# Building a Helical Interface on an HPt Domain

## The Target and Its Site

The target is an HPt domain-containing protein from Gammaproteobacteria, and the chain used here may be one domain of a longer protein. HPt domains are best known for relaying phosphoryl groups in bacterial signalling.

Target sequence: MIDKQKFQEIKEIMGDGFDDFIKLFLQELQADIDILQHTADFDIIHLKAHSQKSSCLLMGAIELADIFLHIEQLAKDKKNVVKLIDKLPVLLKKISQIL

The site is almost entirely helical. Its nonpolar surface includes Ile10, Ile13, Met14, Phe21, Leu24, Phe25, Leu47, Leu57 and Leu58. Around these lie acidic residues (Glu9, Glu12, Asp16, Asp20, Glu28) and a few basic ones (Lys6, Lys23, Lys53). A binder therefore meets greasy patches with charged edges.

The binder is a minibinder of 78 residues with three helices.

Starting design: QREDLRSIFRSIIRLARRARTRDERRDIRKRIKYFVRYLLDDIDDDDVVPDFDDDDEEYITDFLFRIIFRILRRKRKK

In silico complex, binder last:
Amino acid sequence: MIDKQKFQEIKEIMGDGFDDFIKLFLQELQADIDILQHTADFDIIHLKAHSQKSSCLLMGAIELADIFLHIEQLAKDKKNVVKLIDKLPVLLKKISQIL
Amino acid sequence: QREDLRSIFRSIIRLARRARTRDERRDIRKRIKYFVRYLLDDIDDDDVVPDFDDDDEEYITDFLFRIIFRILRRKRKK
């Protein structure tokens, strides 16, 4: 779920701010998942999925980043994203327990 | 180099703590953008796919800017 080496690298760079960084990352991830579950606007879905893909890659959350990448690609083509979005709450819960 | 990244980030935090004006905050955003570019170049040396693009740089820069100043504002309200 989390690339341990990338996670450790960010932790070392951030120093004392790391715990606050993680809390805000999880807060914004949860907020965007809530938006994705309640919107039909493919432009909003594309924007939010792209943004969270970037955040997840930075953190080493490779599995989440891959799901957001597929959501981004489907939203760009205006294809159905519901099944992928439905996976996100379970993964958020898992990553929250690891972090 | 990881030491360079740590030094740059620490300098940004030091400057952000003292920032009072819009011009100073804009300068700090530019420094965060430079840091993000340097950080992403370091990460892209790994076999990570997909690569980060210009839109990723801007989002991460804005993300870090929000995090840094949100944390500092919370500490200042005491």
């Amino acid at each position: 779920m989390i690339d341990k080496q990338k996670f450790q690298e960010i932790k070392e760079i951030m120093g004392d701010g790391f715990d606050d960084f993680i809390k805000l990352f999880l807060q914004e991830l949860q907020a965007d998942i809530d938006i994705l579950q309640h919107t039909a606007d493919f432009d909003i879905i594309h924007l939010k999925a792209h943004s969270q893909k970037s955040s997840c890659l930075l953190m080493g959350a490779i599995e989440l980043a891959d799901i957001f990448l597929h959501i981004e690609q489907l939203a760009k083509d205006k294809k159905n994203v519901v099944k992928l979005i439905d996976k996100l709450p379970v993964l958020l819960k898992k990553i929250s327990q690891i972090l | 180099q990881r030491e360079d990244l740590r030094s740059i980030f620490r300098s940004i935090i030091r400057l952000a703590r003292r920032a009072r004006t819009r011009d100073e905050r804009r300068d700090i955003r530019k420094r965060i953008k430079y840091f993000v570019r340097y950080l992403l170049d370091d990460i892209d040396d790994d076999d990570v796919v997909p690569d980060f693009d210009d839109d990723d740089e801007e989002y991460i820069t804005d993300f870090l800017f929000r995090i840094i100043f949100r944390i500092l504002r919370r500490k200042r309200k005491k």

In the starting model, helix 1 of the binder lay near the target's Glu9, Ile13 and Met14. Helix 2 faced Ile10, Ile13 and Leu58, the loop after it reached Lys6 and Leu57, and helix 3 ran along Ser51, Ser54, Phe21, Leu24 and Asp20.

The structures are models, and each effect was inferred by comparing how a structure prediction model scored the interfaces; nothing here was measured. Each candidate carried one substitution in the baseline, meaning the best design up to that point.

## Helix 1 Facing Ile13 and Met14

The first candidate carried Arg6→Tyr in helix 1. Its predicted binding was weaker than that of the starting design, which remained the baseline. Arg6 had rested against the target's Ile13. The model did not place Tyr6 with confidence, so there is no new set of contacts to explain the result. Tyrosine offers an aromatic ring but gives up arginine's positive charge, and that exchange may not suit this spot.

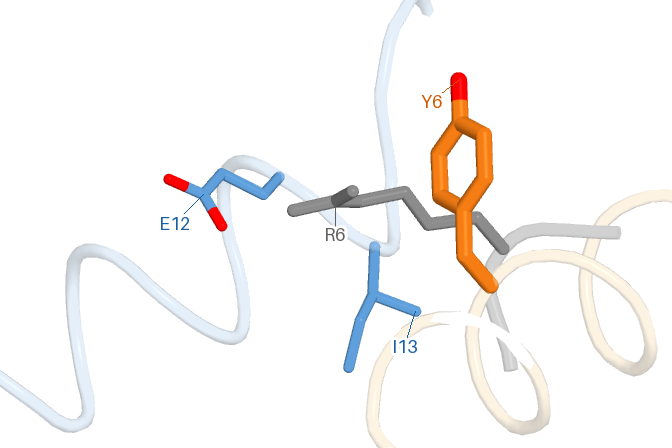
Close-up of Arg6→Tyr near the target's Glu12 and Ile13, with the old side chain in gray, the new one in orange and the target's residues in blue. Throughout, dashed lines are the polar contacts of just the one model drawn; the text counts only contacts that most of the models share.

The next candidate, Phe9→Ile, changed a residue one helical turn further along. It underperformed the baseline in silico, and the starting design was kept again. Phe9 had covered the target's Ile13 and Met14 with its ring. Isoleucine is also nonpolar but smaller and not aromatic, and its position was not modelled confidently. A likely reason is that it fills less of the space the ring had occupied.

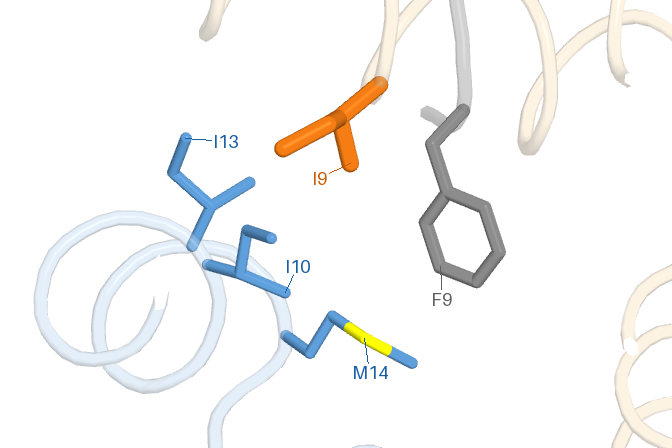
Close-up of Phe9→Ile with the target's Ile10, Ile13 and Met14.

## Helix 3 Beside His50 and Ser51

Attention then moved to the start of helix 3 with Tyr59→Phe. This substitution was predicted to strengthen binding, and the candidate became the new baseline. The two side chains differ only by a hydroxyl group. Tyr59 had touched the target's Ser51 without any modelled hydrogen bond, whereas Phe59 lay against Leu47, His50 and Ser51. Losing a polar group that had no partner probably suits the nonpolar contact with Leu47.

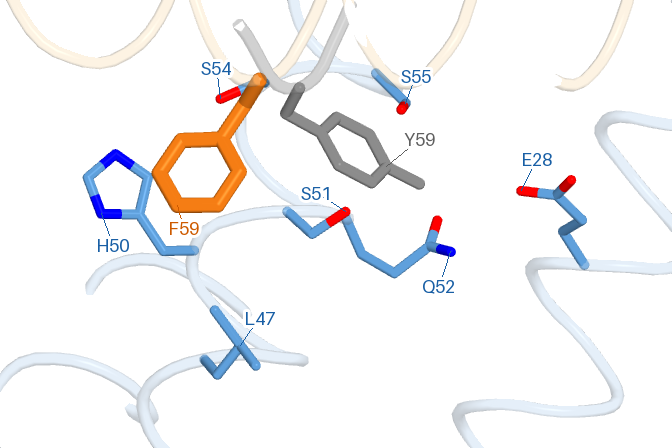
Close-up of Tyr59→Phe with nearby target residues including Leu47, His50 and Ser51.

## Helix 2 Near Glu9 and Leu58

With Phe59 in place, Ile43→Leu was tried near the end of helix 2. Predicted binding was essentially unchanged, so the baseline stayed as it was. Ile43 had made only marginal contact with the target's Lys6, Glu9, Ile10 and Leu58. Leu43 settled against Glu9 instead. Swapping one nonpolar side chain for another of equal size at the edge of the interface would be expected to matter little.

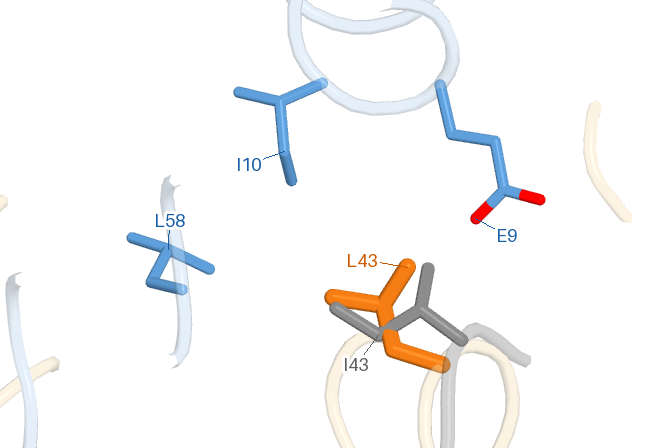
Close-up of Ile43→Leu with the target's Glu9, Ile10 and Leu58.

## Helix 3 Along Asp20, Phe21 and Leu24

Further down helix 3, the substitution was Ile71→Thr. Binding was predicted to weaken, and the baseline with Phe59 was retained. Ile71 had packed against the target's Asp20, Phe21 and Leu24; Thr71 kept only Asp20. Threonine is smaller and more polar, which probably makes it a poorer match for Phe21 and Leu24. Some contacts also disappeared at a distance, among them a salt bridge between the binder's Asp53 and the target's Lys53.

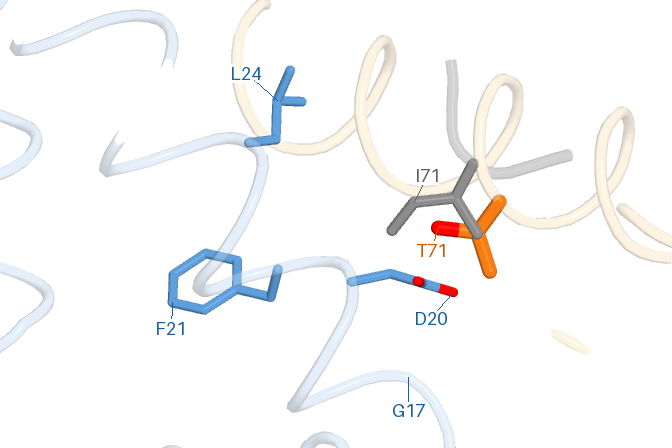
Close-up of Ile71→Thr with the target's Gly17, Asp20, Phe21 and Leu24.

One turn earlier in the same helix came Ile67→Leu. It outperformed the baseline in silico by a large margin and was carried forward alongside Phe59. Ile67 had contacted the target's Phe21 and Leu24, while Leu67 contacted Asp20 and Phe21. Nearby, the binder's Phe63 now reached Leu24 and its Ile71 reached Gly17. The two side chains have the same atoms but branch differently, so a better fit among these neighbors is plausible. The contact changes alone, which include losses as well as gains, do not account for so large an effect.

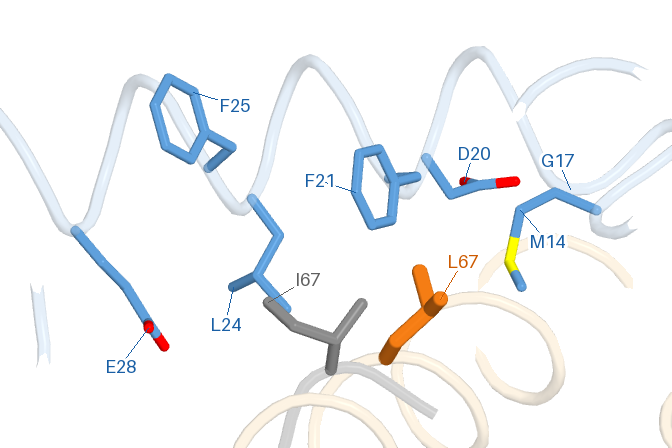
Close-up of Ile67→Leu with nearby target residues including Asp20, Phe21 and Leu24.

## Helix 2 Over Ile10, Met14 and Leu58

Phe35→Trp was tested next, in the middle of helix 2. Predicted binding was far weaker, and the baseline with Phe59 and Leu67 stood. Phe35 had been lying against the target's Met14; Trp35 shifted to Ile13. Elsewhere, new salt bridges formed from the binder's Arg6 to Glu12 and from its Asp56 to Lys53, yet they came with no predicted benefit overall. Tryptophan is the larger aromatic, and it may simply be too big for this space.

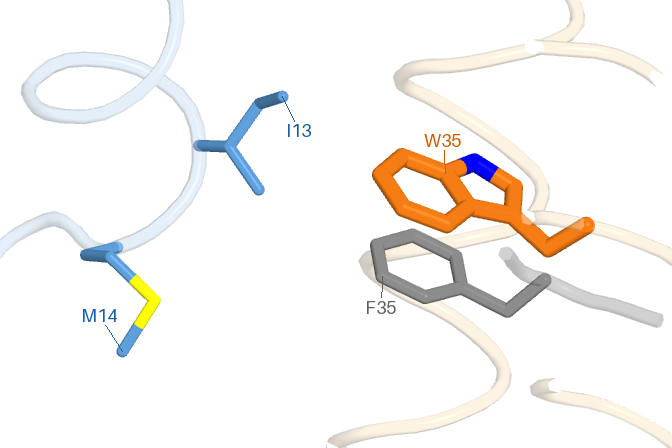
Close-up of Phe35→Trp with the target's Ile13 and Met14.

One turn along, Leu39→Tyr put an aromatic residue where a leucine had been. The candidate fell far below the baseline in silico and was not adopted. Leu39 had packed against the target's Ile10 and Leu58. Tyr39 kept both and added a hydrogen bond to the backbone of Leu58, but the modelled pose of the binder shifted and several other contacts changed. The bulkier ring may not fit without that movement.

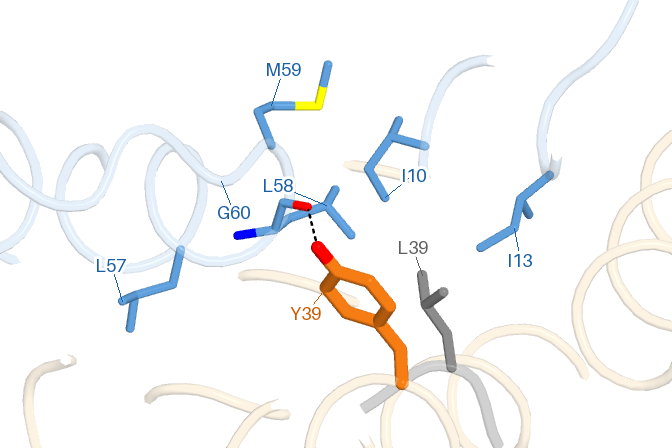
Close-up of Leu39→Tyr with nearby target residues including Ile10, Leu57 and Leu58.

The same position was then given a polar side chain, Leu39→Gln. This too was predicted to weaken binding greatly, so Leu39 remained. Gln39 made only faint contact with the target's Lys6, Glu9, Ile10 and Ile13, and the packing on Leu58 was gone. Glutamine is close to leucine in length but carries a polar amide, which is likely a poor companion for Ile10 and Leu58.

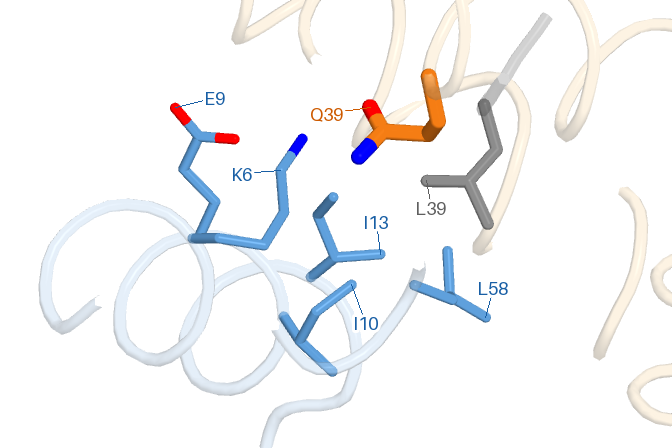
Close-up of Leu39→Gln with nearby target residues including Glu9, Ile10 and Leu58.

## Helix 3 Between Phe21 and Phe25

Phe63→Ala cut a side chain in helix 3 back to a single methyl group. Predicted binding was much weaker, and the baseline did not change. Phe63 had touched four target residues: Phe21, Leu24, Phe25 and Glu28. Ala63 was not placed confidently, so its own contacts cannot be described. The probable reason is size, since alanine is too small to fill the space left by an aromatic ring.

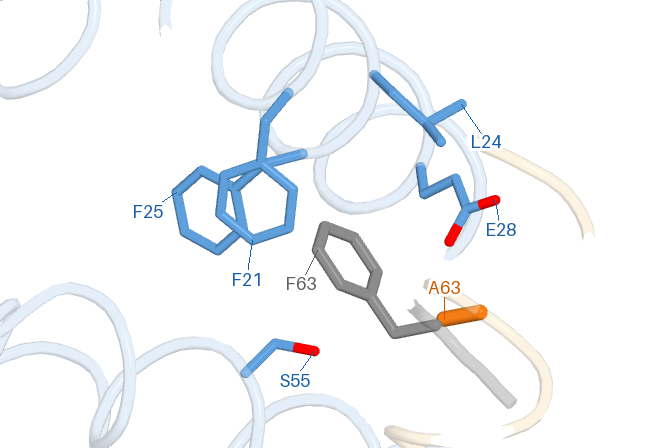
Close-up of Phe63→Ala with nearby target residues including Phe21, Leu24, Phe25 and Glu28.

## The Far End of Helix 3 at Asp16, Gly17 and Asp20

Position 71 was revisited with Ile71→Val, this time with Leu67 beside it. The candidate underperformed the baseline by a wide margin in silico, and Ile71 was kept. In this baseline Ile71 packed on the target's Gly17 and Asp20. Val71 left Gly17 but touched Asp20, Phe21 and Leu24. Valine is nonpolar like isoleucine and only slightly smaller, and its listed contacts look no poorer, so they do not explain the size of the drop.

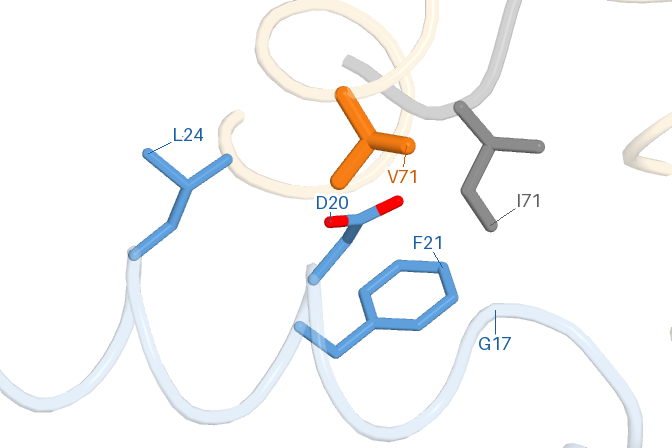
Close-up of Ile71→Val with the target's Gly17, Asp20, Phe21 and Leu24.

Near the end of the helix, Lys75→Thr removed a positive charge. Predicted binding was about the same, and the baseline was left alone. Lys75 had only grazed the target's Asp16, and Thr75 made no steady contact with the target at all. A side chain that contributed so little contact could plausibly be replaced without much consequence.

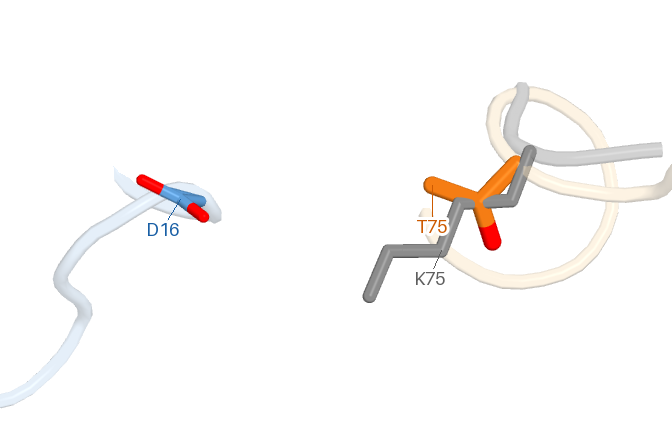
Close-up of Lys75→Thr near the target's Asp16.

Its neighbor was changed in the next candidate, Arg74→Tyr. Binding was predicted to weaken greatly, and Arg74 was retained. Arg74 had formed a salt bridge with the target's Asp20, packed against that residue and made a hydrogen bond to the backbone of Asp16. Tyr74 held no steady contact with the target. Tyrosine has no positive charge to pair with Asp20, which is the likeliest reason. Contacts from the binder's Phe63, Leu67 and Ile71 to Leu24, Asp20 and Gly17, respectively, were lost as well.

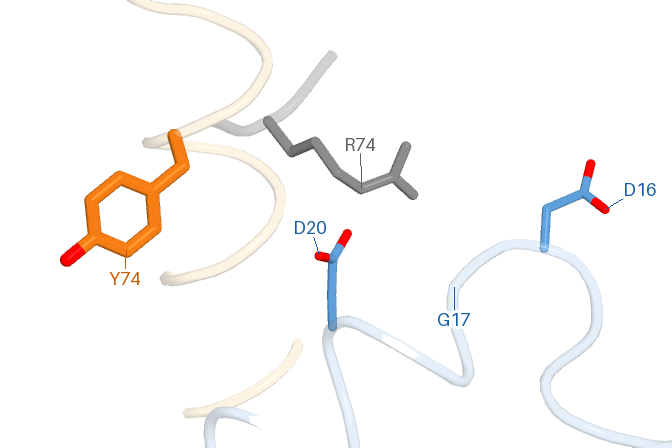
Close-up of Arg74→Tyr with the target's Asp16, Gly17 and Asp20.

## Helix 1 Again, at Ile13

A second substitution at position 6 was Arg6→Asn. It made no clear difference to predicted binding, and the baseline kept its arginine. Arg6 had rested on the target's Ile13. Asn6 did the same and added a hydrogen bond to that residue's backbone. The shorter polar side chain preserved the original contact, which fits the neutral result, although the extra hydrogen bond brought no visible gain.

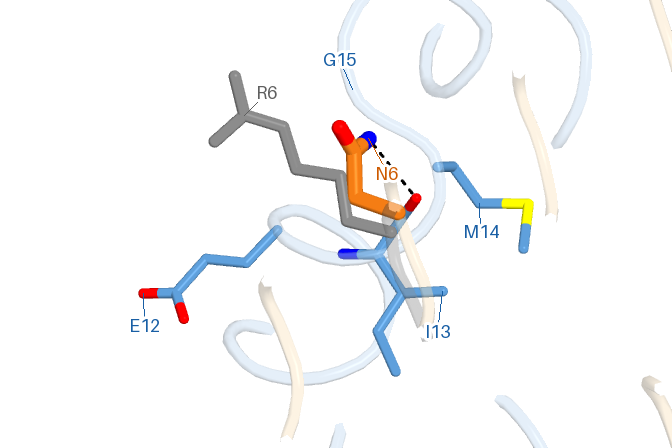
Close-up of Arg6→Asn with nearby target residues including Glu12 and Ile13.

## Helix 2 Between Lys6 and Leu58

At position 43, Ile43→Tyr introduced a much larger side chain. Predicted binding held level with the baseline, which was not replaced. Ile43 had packed on the target's Leu58, while its backbone formed a hydrogen bond to Lys6. Tyr43 packed on both residues and made a hydrogen bond to the backbone of Leu58, but the binder's Leu39 lost its contact with Ile10. These gains and losses may roughly offset one another.

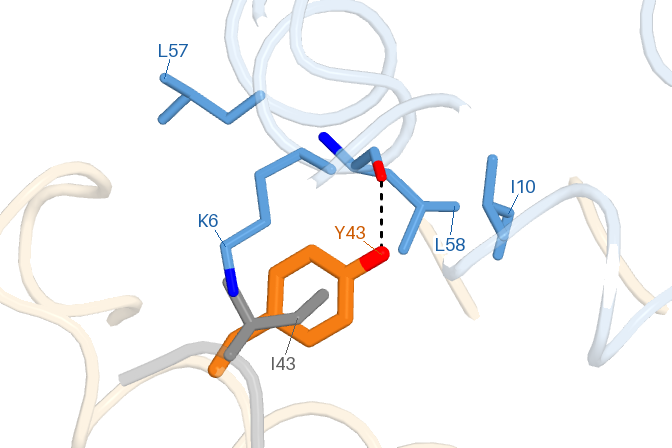
Close-up of Ile43→Tyr with the target's Lys6, Ile10, Leu57 and Leu58.

## Helix 3 at Asp16 and Phe21

Lys75→Arg exchanged one positive side chain for another. The computed effect was negligible, and Lys75 stayed in the baseline. Lys75 had barely met the target's Asp16, whereas Arg75 formed a salt bridge with it. Even so, the added pairing did not register as stronger predicted binding, perhaps because this position sits at the margin of the interface.

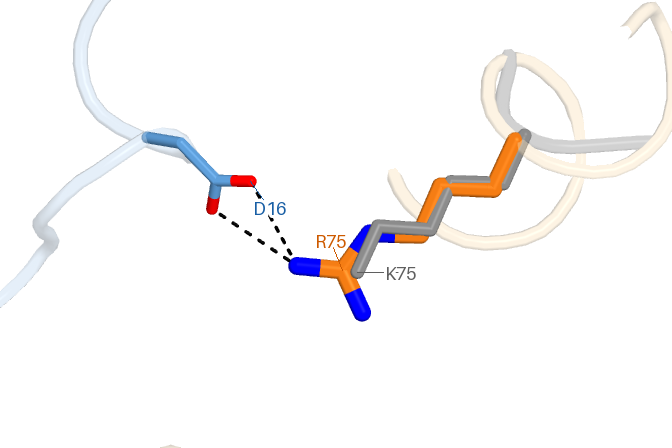
Close-up of Lys75→Arg near the target's Asp16.

Leu67→Asn returned to the middle of helix 3. The candidate was predicted to bind more weakly than the baseline, so Leu67 was kept. Leu67 had packed on the target's Asp20 and Phe21. Asn67 touched Phe21 and Leu24 and gained a hydrogen bond to Glu28. Asparagine is polar, and that bond probably does not make up for placing an amide against such nonpolar neighbors. The binder's Phe63 also lost its contact with Phe21.

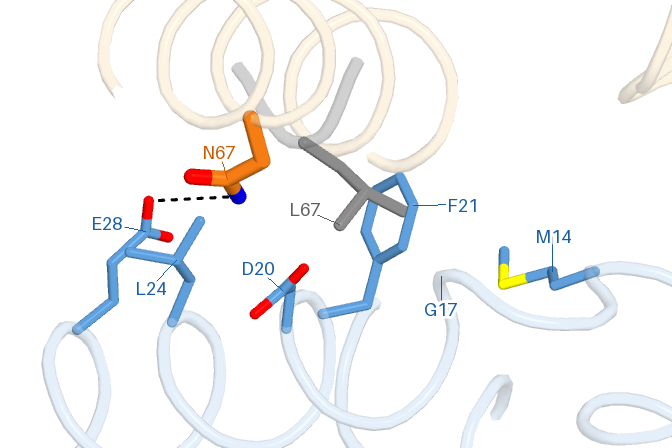
Close-up of Leu67→Asn with nearby target residues including Asp20, Phe21, Leu24 and Glu28.

## The Best Design

The best design overall was the starting sequence with Tyr59→Phe and Ile67→Leu. Its predicted binding was far stronger than that of the starting design, and its interface was modelled with confidence.

Final design: QREDLRSIFRSIIRLARRARTRDERRDIRKRIKYFVRYLLDDIDDDDVVPDFDDDDEEFITDFLFRLIFRILRRKRKK

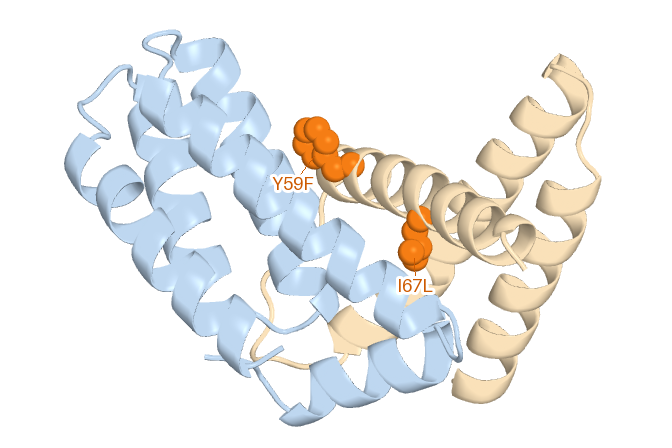
The whole final complex, with the target in pale blue, the binder in pale orange and the side chains that differ from the start, Phe59 and Leu67, as orange spheres.

## What This Target Wants From a Binder

The predictions favor a nonpolar core with a charged edge. In helix 3, position 63 calls for a large aromatic side chain against the target's Phe21, Leu24 and Phe25; alanine is far too small. Position 67 favors leucine over both isoleucine and polar asparagine. Position 71 favors isoleucine, since threonine and even valine scored worse, the latter for reasons the contacts leave open. Position 59 favors phenylalanine, without tyrosine's hydroxyl, near Leu47, His50 and Ser51.

On the other two helices, phenylalanine is preferred at position 9 over isoleucine and at position 35 over tryptophan. Position 39 favors leucine against Ile10 and Leu58, with neither a bulky tyrosine nor a polar glutamine in its place.

At the edge, position 74 needs arginine's positive charge facing Asp20, judging by the one replacement tried. Positions 43 and 75 tolerated every change tested, so they look like poor places to seek large gains. Position 6 accepted asparagine but not tyrosine.

The broader lesson is that extra hydrogen bonds or salt bridges did not reliably improve predicted binding. The predictions favor protecting the nonpolar packing first and avoiding polar, undersized or oversized side chains within it. Whether any of these designs binds in reality remains unknown.